# Antibody substitutions against a bacterial YdhG-like domain-containing protein

The antibody covers a largely helical surface of this YdhG-like domain-containing protein, along with its N-terminal segment and neighboring loops. The surface mixes charged and amide side chains with a few hydrophobic ones.

Target sequence: MSESTSFDVLVDKYISQFPSDVQVKLQSLRQIISNSAPNAVEKISYKMPTYAEHGNLVHFAAYSKHIGFYPGASGIEAFKEELSRYKGAKGSVQFPLDQPLPEELIRRIVEFRVRANVEKSREKKRKK

Starting antibody Fv: VH: QITLKESGPTLVKPTQTLTLTCTFSGFSLSTDSVGVSWIRQPPGKALEWLASIFPNNNKFYNPSLKSRLTVTKDTSKNQVVLTMTNMDPVDTATYYCARNRNRLIYYWGQGTLVTVSS VL: DIQMTQSPSSLSTSVGDRVTITCRASQDILTALAWYQQKPGKAPKLLIYDAESLQSGVASRFSGSGSGTDFTFTISSLQPEDVATYFCQQYWSFPATFGQGTKLEIK

Co-folded model of the target and the binder:
């Protein structure tokens, strides 16, 4: 499969720069996203691990006390109530490093983004 | 060129433990989204996924069989090993190892037939 | 678990004919659907992934369509070398599950 060769090593390098306990949490997040978006391509964009399927889906980055998760404005808005316990901005949310990742919520957000991208891509093909 | 080859016993007695080795070339288990899966196919029946292993040592097992299955890897030898305990005649099947991206299986080994009989 | 139901279970048709096989998922899998060809005595070969994307090196007479729960696999003009069993796989969630297969024969 040709698309599998365009990413991964750079994301491995990104993750390797952090302390080992942070690396474990980042690898867990990586796995949650990959499982929730089985056709997505993993790459580096905006100096962050990025997942794309018919366009960008989500990004993440580690900071000193949290992981930044970037599902975009539509992802944040669609899950606004469930994300209200976390610090965030229009297109991002912060998951504290001293707490477990909200795995099921992340899965649902990623699925939402996949569905939106697939639907938009297929609408374009129909109108071509 | 990506290749995978299954090796191990072709005949196993009931209650024995089956150990199969997948030796692969043309890729390494270094990319977190790329893993190795084990799948079996009883004669004339549908394919059944057994287990998957990824470079970060994440492992996934078929829930109906998980108490009997163990998957391990040796990245230096480009090998993945499947162990299945308490074999029974119903486990007679062709066993495949395969390269996967997440759960998509896209390069298959040629398979090895394992017969379980006394 | 997500169950995959495939129809028909077997099909006999002529060289040059259009072949259509369907696969239905027990729940929404978006486009996480692959189609495989398995010739007698051989390992499966991936033909289609992402419901409609052709795998590298696969002939253009093969195609796929669908999303959600209903998927279709098509051979536009059947060739003698297409004698095989065809099956779908969902890869939306573990456990990965497969359709029971469609045995395709030529009259």
């Amino acid at each position: 499969m040709s698309e599998s060769t365009s990413f991964d090593v750079l994301v491995d390098k990104y993750i390797s720069q952090f302390p080992s306990d942070v690396q474990v949490k980042l690898q867990s997040l990586r796995q949650i996203i990959s499982n929730s978006a089985p056709n997505a391509v993993e790459k580096i964009s905006y100096k962050m691990p990025t997942y794309a399927e018919h366009g960008n889906l989500v990004h993440f980055a580690a900071y000193s006390k949290h992981i930044g998760f970037y599902p975009g404005a539509s992802g944040i808005e669609a899950f606004k109530e469930e994300l209200s316990r976390y610090k965030g901005a229009k297109g991002s949310v912060q998951f504290p490093l001293d707490q477990p990742l909200p795995e099921e919520l992340i899965r649902r957000i990623v699925e939402f983004r996949v569905r939106a991208n697939v639907e938009k891509s297929r609408e374009k093909k129909r109108k071509k | 060129q990506i290749t995978l080859k299954e090796s191990g016993p072709t005949l196993v007695k009931p209650t024995q433990t089956l150990t199969l080795t997948c030796t692969f070339s043309g890729f390494s288990l270094s990319t977190d989204s790329v893993g190795v899966s084990w799948i079996r196919q009883p004669p004339g029946k549908a394919l059944e996924w057994l287990a998957s292993i990824f470079p970060n040592n994440n492992k996934f097992y078929n829930p109906s069989l998980k108490s009997r299955l163990t998957v391990t890897k040796d990245t230096s030898k480009n090998q993945v090993v499947l162990t299945m305990t308490n074999m029974d005649p119903v486990d007679t099947a062709t066993y495949y190892c395969a390269r996967n991206r997440n759960r998509l299986i896209y390069y298959w080994g040629q398979g090895t037939l394992v017969t379980v009989s006394s | 678990d997500i169950q995959m139901t495939q129809s028909p279970s077997s099909l006999s048709t002529s060289v040059g004919d259009r072949v259509t096989i369907t696969c239905r998922a027990s729940q929404d899998i978006l486009t996480a659907l692959a189609w495989y060809q398995q010739k007698p005595g051989k390992a499966p070969k991936l033909l289609i992934y992402d419901a409609e994307s052709l795998q590298s090196g696969v002939a253009s007479r093969f195609s796929g369509s669908g999303s959600g729960t209903d998927f279709t696999f098509t051979i536009s003009s059947l060739q003698p070398e297409d004698v095989a069993t065809y099956f779908c796989q969902q890869y939306w969630s573990f456990p990965a599950t497969f359709g029971q297969g469609t045995k395709l024969e030529i009259k």

All structures and binding effects here are computed, not measured. Numbering runs sequentially along each chain rather than following an antibody scheme. Each mutant is built on, and compared with, the reference: the best design so far.

## Heavy-chain Asp32Glu

This CDR-H1 substitution is predicted to improve binding greatly. The starting antibody has no reliable placement on the target, whereas the mutant adopts a defined one, with heavy-chain Glu32 just grazing target Thr5. Glutamate carries the same charge one methylene farther out, but so slight a contact does not explain the gain. The mutant becomes the reference.

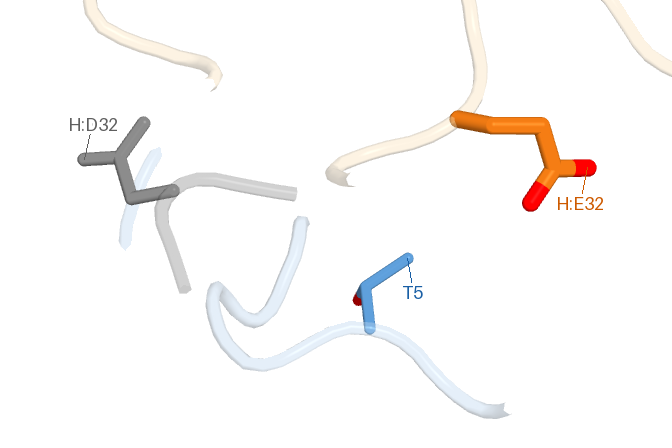
Heavy-chain Asp32Glu near target Thr5, with the earlier antibody overlaid on the new pose (old side chain gray, new orange, target blue). The close-ups each come from a single predicted structure, whose polar contacts are dashed; the discussion ignores those that don't recur across predictions.

## Heavy-chain Thr31Ser

The modelled interface deteriorates sharply, and the reference stands. Heavy-chain Thr31 makes no consistent target contact, yet removing its methyl group leaves the antibody without a dependable pose. Contacts offer no explanation; perhaps the branched side chain helps shape CDR-H1.

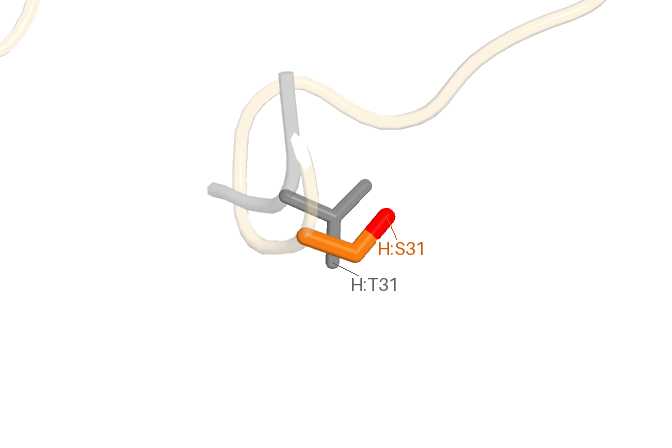
Heavy-chain Thr31Ser, with no target residue near enough to draw.

## Heavy-chain Phe54Leu and Asn58Tyr, light-chain Glu52Thr

The calculation strongly disfavors this combination, which has no clear placement. In the reference, heavy-chain Phe54 lies against target Phe7 and Gln31, heavy-chain Asn58 hydrogen-bonds to that glutamine, and light-chain Glu52 forms salt bridges with target Arg122 and Lys125. Losing either the aromatic face or the charge could matter, but the effects cannot be separated.

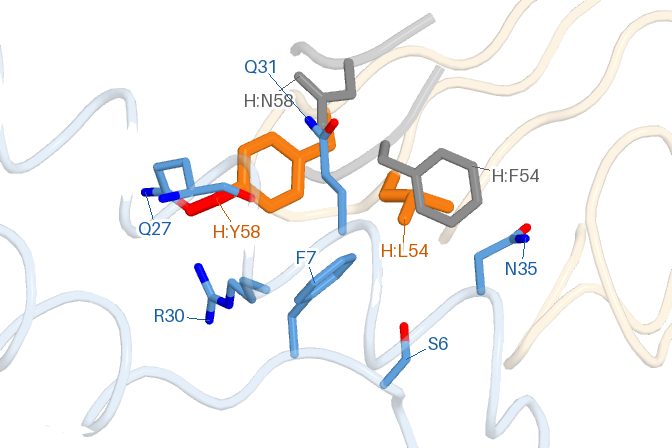
Heavy-chain Asn58Tyr and Phe54Leu near target Phe7, Gln27, Gln31 and Asn35.

## Light-chain Glu52Asp

With this CDR-L2 substitution, the modelled interaction gets much weaker. Aspartate keeps the salt bridge to target Lys125 but loses Arg122, plausibly through its shorter reach. Light-chain Asp50 gains a hydrogen bond to target His54, while the heavy chain loses contacts with target Asp12, Gln27 and Gln31, suggesting a wider shift. The reference keeps glutamate.

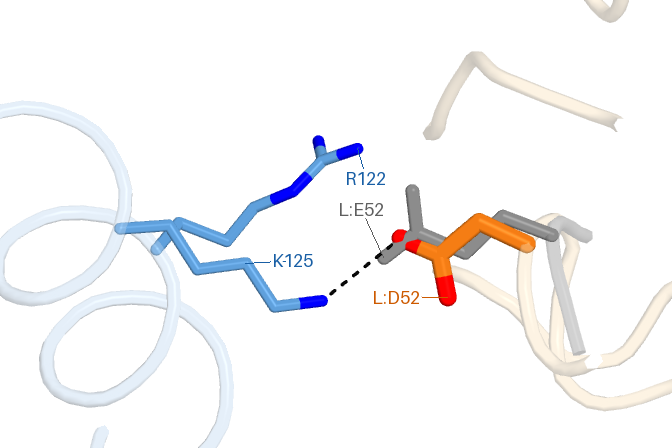
Light-chain Glu52Asp with target Arg122 and Lys125.

## Heavy-chain Phe54Leu, Asn102Thr and Tyr106Lys

Together these are predicted to impair binding severely. Besides the heavy-chain Phe54 contacts, they affect CDR-H3, where Asn102 rests against target Ser34 and Pro38, and Tyr106 against target Glu3. Giving up both aromatic rings may cost packing surface, although the mutant's position is too uncertain to tell.

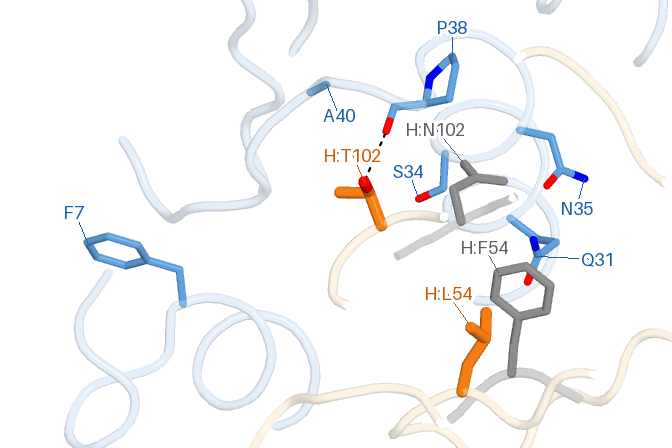
Heavy-chain Asn102Thr and Phe54Leu near target Phe7, Gln31, Ser34 and Pro38.

## Heavy-chain Arg103Tyr

This single CDR-H3 change is heavily disfavored by the calculation. The arginine lies along target Asn35 and hydrogen-bonds to its side chain and backbone; with tyrosine, no trustworthy complex emerges. A rigid phenol probably cannot replace a long, flexible side chain tipped with hydrogen-bond donors.

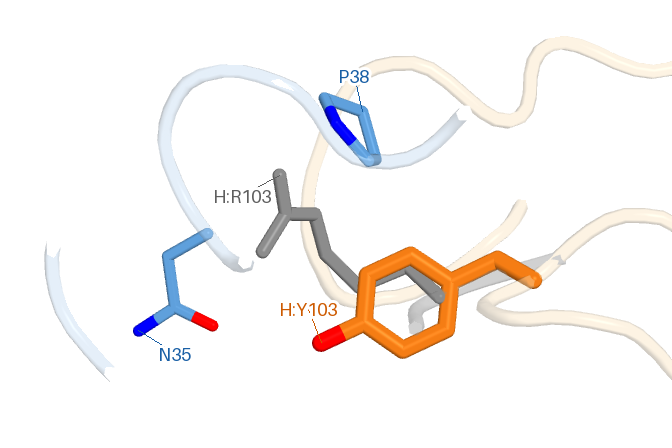
Heavy-chain Arg103Tyr beside target Asn35 and Pro38.

## Heavy-chain Phe60Tyr, light-chain Thr31Ser and Glu52Arg

The modelled interface deteriorates greatly and loses its defined pose. In the reference, heavy-chain Phe60 contacts target Gln31, while light-chain Thr31 only brushes target Asn39, Val118 and Arg122. Light-chain Glu52Arg is a plausible cause, since it reverses the charge facing target Arg122 and Lys125, but it is not tested alone.

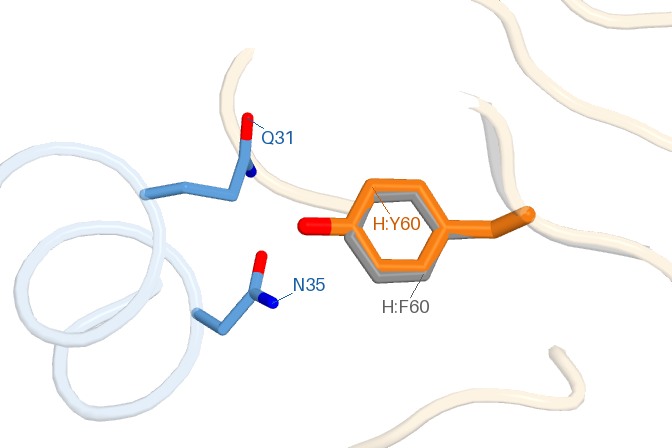
Heavy-chain Phe60Tyr, overlaid on the reference pose, near target Gln31 and Asn35.

## Heavy-chain Ser33Ala and Arg99Asn, light-chain Ala51Arg

These substitutions are predicted to impair binding badly, leaving the placement unresolved. Heavy-chain Ser33 hydrogen-bonds to target Asp12 and the Phe7 backbone, and alanine lacks its hydroxyl. Heavy-chain Arg99Asn removes the charge paired with target Glu3. Light-chain Ala51Arg adds bulk and positive charge near target Arg122. Any of these could contribute.

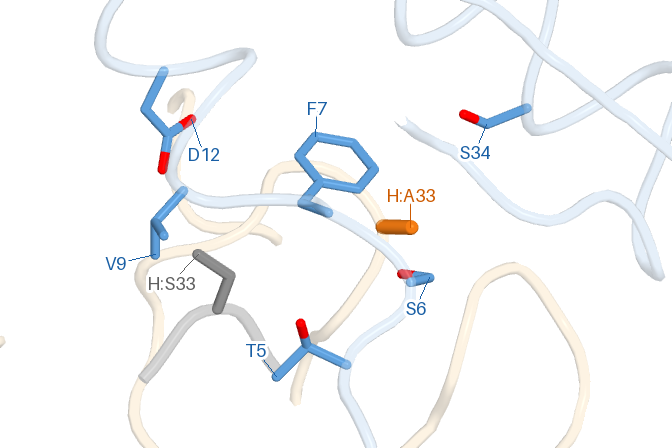
Heavy-chain Ser33Ala, overlaid on the reference pose, near target Thr5, Phe7 and Asp12.

## Heavy-chain Ser33Arg and Asn58Tyr, light-chain Glu52Asp

The modelled interaction gets stronger, and all three substitutions enter the reference. Heavy-chain Arg33 trades serine's hydrogen bonds for a salt bridge to target Asp12 while staying against Phe7. Heavy-chain Tyr58 gives up the hydrogen bond to target Gln31, but packs against Gln27 and Gln31 and bonds to the Ser28 backbone. Elsewhere, light-chain Trp92 gains contact with target Val114, heavy-chain Phe54 leaves target Phe7, and heavy-chain Arg103 loses its bond to the side chain of target Asn35.

Light-chain Asp52 again pairs only with target Lys125. Because it is disfavored alone, the heavy-chain changes probably outweigh or remove its cost.

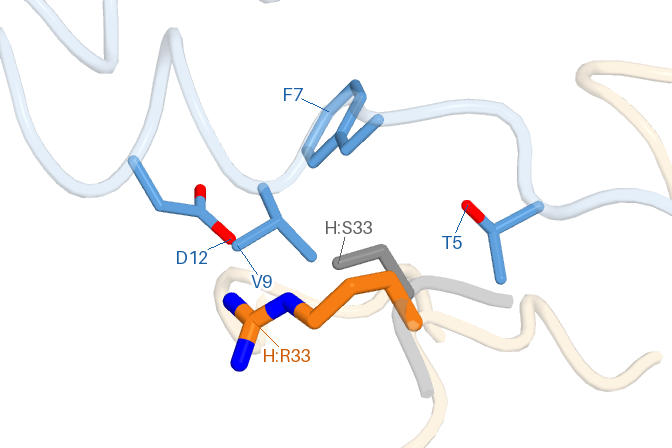
Heavy-chain Ser33Arg with target Thr5, Phe7, Val9 and Asp12.

## Heavy-chain Asn56Phe and Phe60Tyr, light-chain Gln55Leu

The calculation favors this set, which is carried forward. Heavy-chain Phe56 lies against target Gln27, replacing asparagine's hydrogen bonds to Gln27 and Gln31 and its contact with Phe7. Heavy-chain Tyr60 leaves target Gln31 and merely skims Asn35. Light-chain Leu55 contacts target Glu3, whereas glutamine engaged Met1.

Heavy-chain Tyr58 also gains a hydrogen bond to the side chain of target Ser28, and heavy-chain Arg101 picks up target Ser4 and the Glu3 backbone. The benefit may therefore come partly from neighbors settling differently.

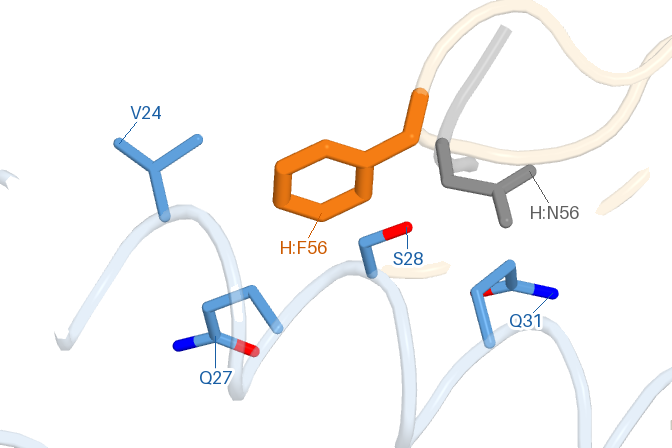
Heavy-chain Asn56Phe near target Val24, Gln27, Ser28 and Gln31, with the earlier antibody overlaid on the new pose.

## Heavy-chain Asn102Tyr, light-chain Asp28Val and Ser56Asn

Here the modelled interaction becomes far weaker, with no settled pose. Heavy-chain Asn102 hydrogen-bonds to target Ser6 and the Ala40 backbone, where tyrosine may be too bulky. Valine cannot keep the salt bridges from light-chain Asp28 to target Arg115 and Arg122. Light-chain Ser56 bonds to target Glu3 through its own backbone, so its replacement is harder to interpret.

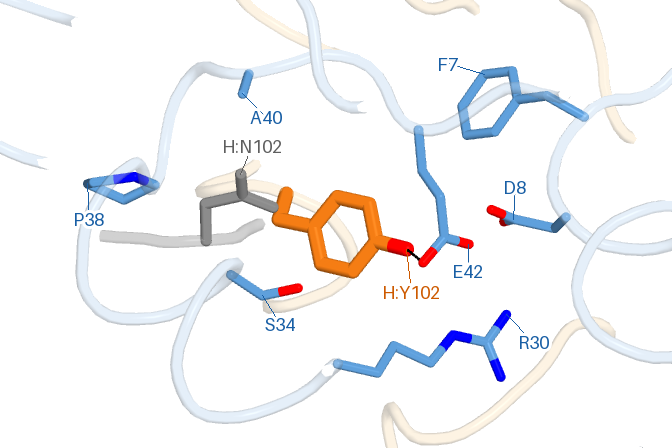
Heavy-chain Asn102Tyr near target Phe7, Arg30, Ser34, Pro38 and Ala40.

## Light-chain Asp50Gln, Leu55Tyr and Tyr91Ile

This mutant is strongly disfavored by the calculation. Light-chain Gln50 removes a like charge near target Glu53 but loses the hydrogen bond to His54. Light-chain Tyr55 contacts target Met1 instead of Glu3. Light-chain Ile91 scarcely reaches target Pro38 and Asn39, whereas tyrosine packs against both and hydrogen-bonds to Asn39. Poorer loop contacts may outweigh any relief of repulsion.

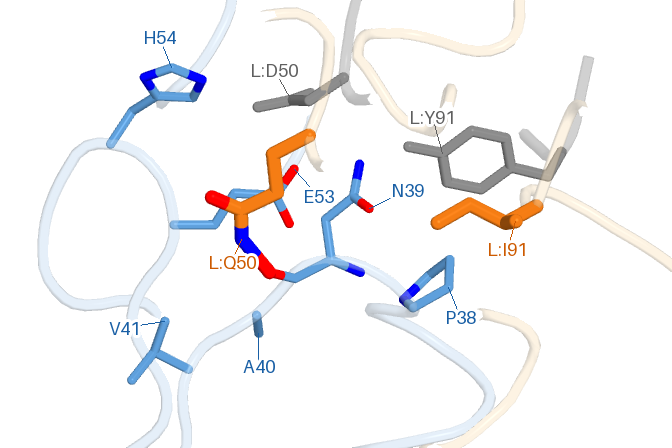
Light-chain Asp50Gln and Tyr91Ile near target Pro38, Asn39, Glu53 and His54.

## Light-chain Tyr91Glu

Glutamate at this CDR-L3 position is predicted to impair binding greatly. It retains a hydrogen bond to target Asn39 but loses the ring's packing against Pro38 and Asn39, suggesting that the bond alone is insufficient. Heavy-chain contacts with target Ser4, Ile32 and Ser36 are also lost, and light-chain Asp28 approaches the like-charged target Glu119.

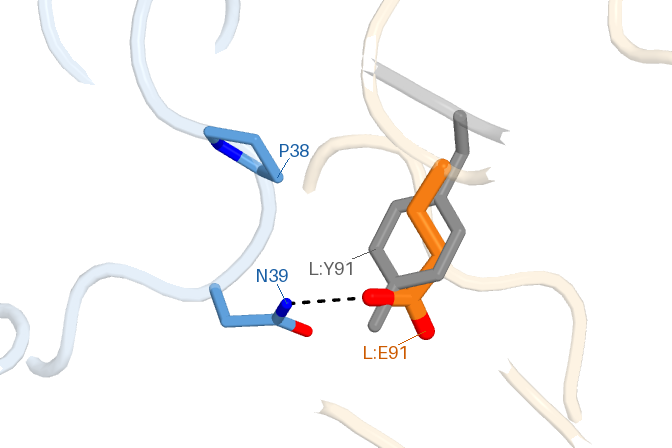
Light-chain Tyr91Glu with target Pro38 and Asn39.

## Heavy-chain Arg33Asn and Tyr58Arg, light-chain Asp28His

The modelled interface deteriorates severely, and the antibody cannot be placed reliably. Heavy-chain Arg33Asn removes the charge paired with target Asp12, and light-chain Asp28His the one paired with target Arg115 and Arg122. Also gone is heavy-chain Tyr58, which lies against target Gln31 and Ile32 and hydrogen-bonds to Ser28 and Glu103. No single loss can be assigned the blame.

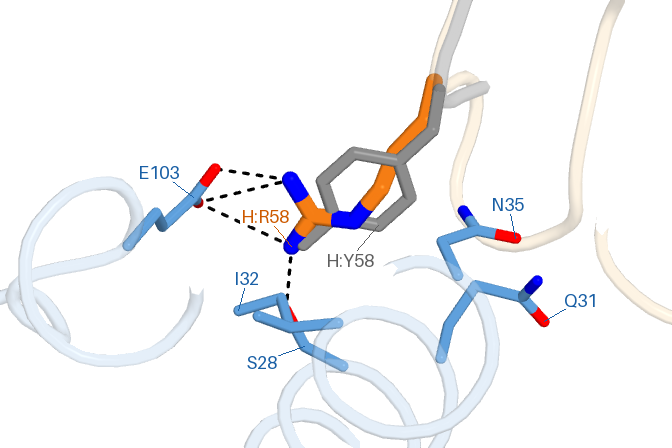
Heavy-chain Tyr58Arg near target Ser28, Gln31, Ile32 and Glu103.

## Light-chain Ala32Met

The modelled interaction gets weaker, so alanine stays. Both side chains contact target Pro38, and methionine finds no additional partner. In CDR-H3, Asn102 gains contacts with target Ser34 and Pro38, but Arg101 loses target Ser4 and Thr5, and Arg103 its bond to the target Ser36 backbone. The added bulk may nudge that heavy-chain loop aside.

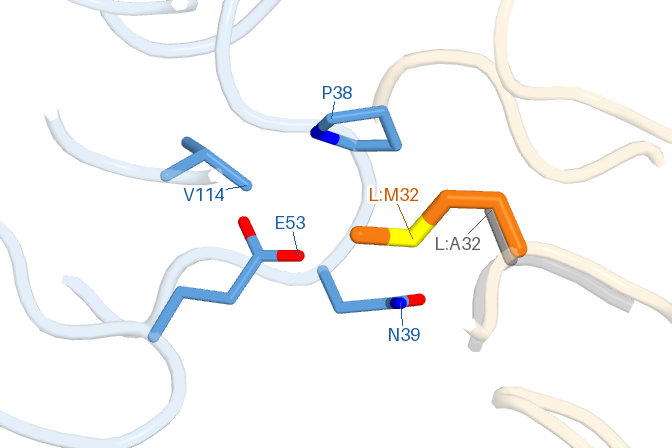
Light-chain Ala32Met near target Pro38, Asn39, Glu53 and Val114.

## The resulting design

The best design carries heavy-chain Asp32Glu, Ser33Arg, Asn56Phe, Asn58Tyr and Phe60Tyr, with light-chain Glu52Asp and Gln55Leu. Its interface is modelled with confidence, and it is predicted to bind far better than the start.

Final sequence: VH: QITLKESGPTLVKPTQTLTLTCTFSGFSLSTERVGVSWIRQPPGKALEWLASIFPFNYKYYNPSLKSRLTVTKDTSKNQVVLTMTNMDPVDTATYYCARNRNRLIYYWGQGTLVTVSS VL: DIQMTQSPSSLSTSVGDRVTITCRASQDILTALAWYQQKPGKAPKLLIYDADSLLSGVASRFSGSGSGTDFTFTISSLQPEDVATYFCQQYWSFPATFGQGTKLEIK

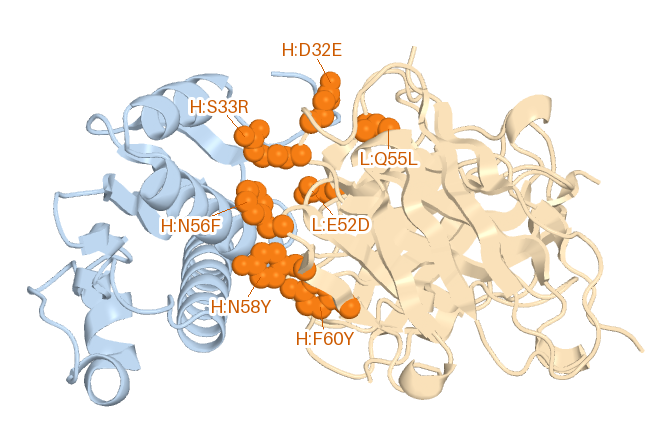
The whole complex, with the target pale blue, the antibody pale orange and side chains that differ from the start as orange spheres.

## What this target wants from a binder

The predictions favor aromatic packing along the target helix from Gln27 to Asn35, supplied by heavy-chain Phe54, Phe56 and Tyr58. At target Pro38 and Asn39, they favor the ring of light-chain Tyr91, supported by light-chain Trp92 and a small side chain at light-chain position 32. Heavy-chain Arg99, Arg101, Asn102 and Tyr106 hold the target's N-terminal segment through hydrogen bonds and packing.

Complementary charges complete the modelled interface: heavy-chain Arg33 meets target Asp12, heavy-chain Arg103 meets target Glu111, and light-chain Asp28 meets target Arg115 and Arg122.

Single substitutions give the clearest evidence. They support heavy-chain Arg103, light-chain Tyr91 and light-chain Ala32, as well as heavy-chain Thr31 and Glu32, whose importance the contacts leave unexplained. The other preferences rest on grouped changes or on the modelled structure alone.

The calculations argue against stripping out interface rings, removing paired charges or crowding target Pro38. Shortening light-chain Glu52 also calls for caution: aspartate appears in the best design, yet is strongly disfavored on its own.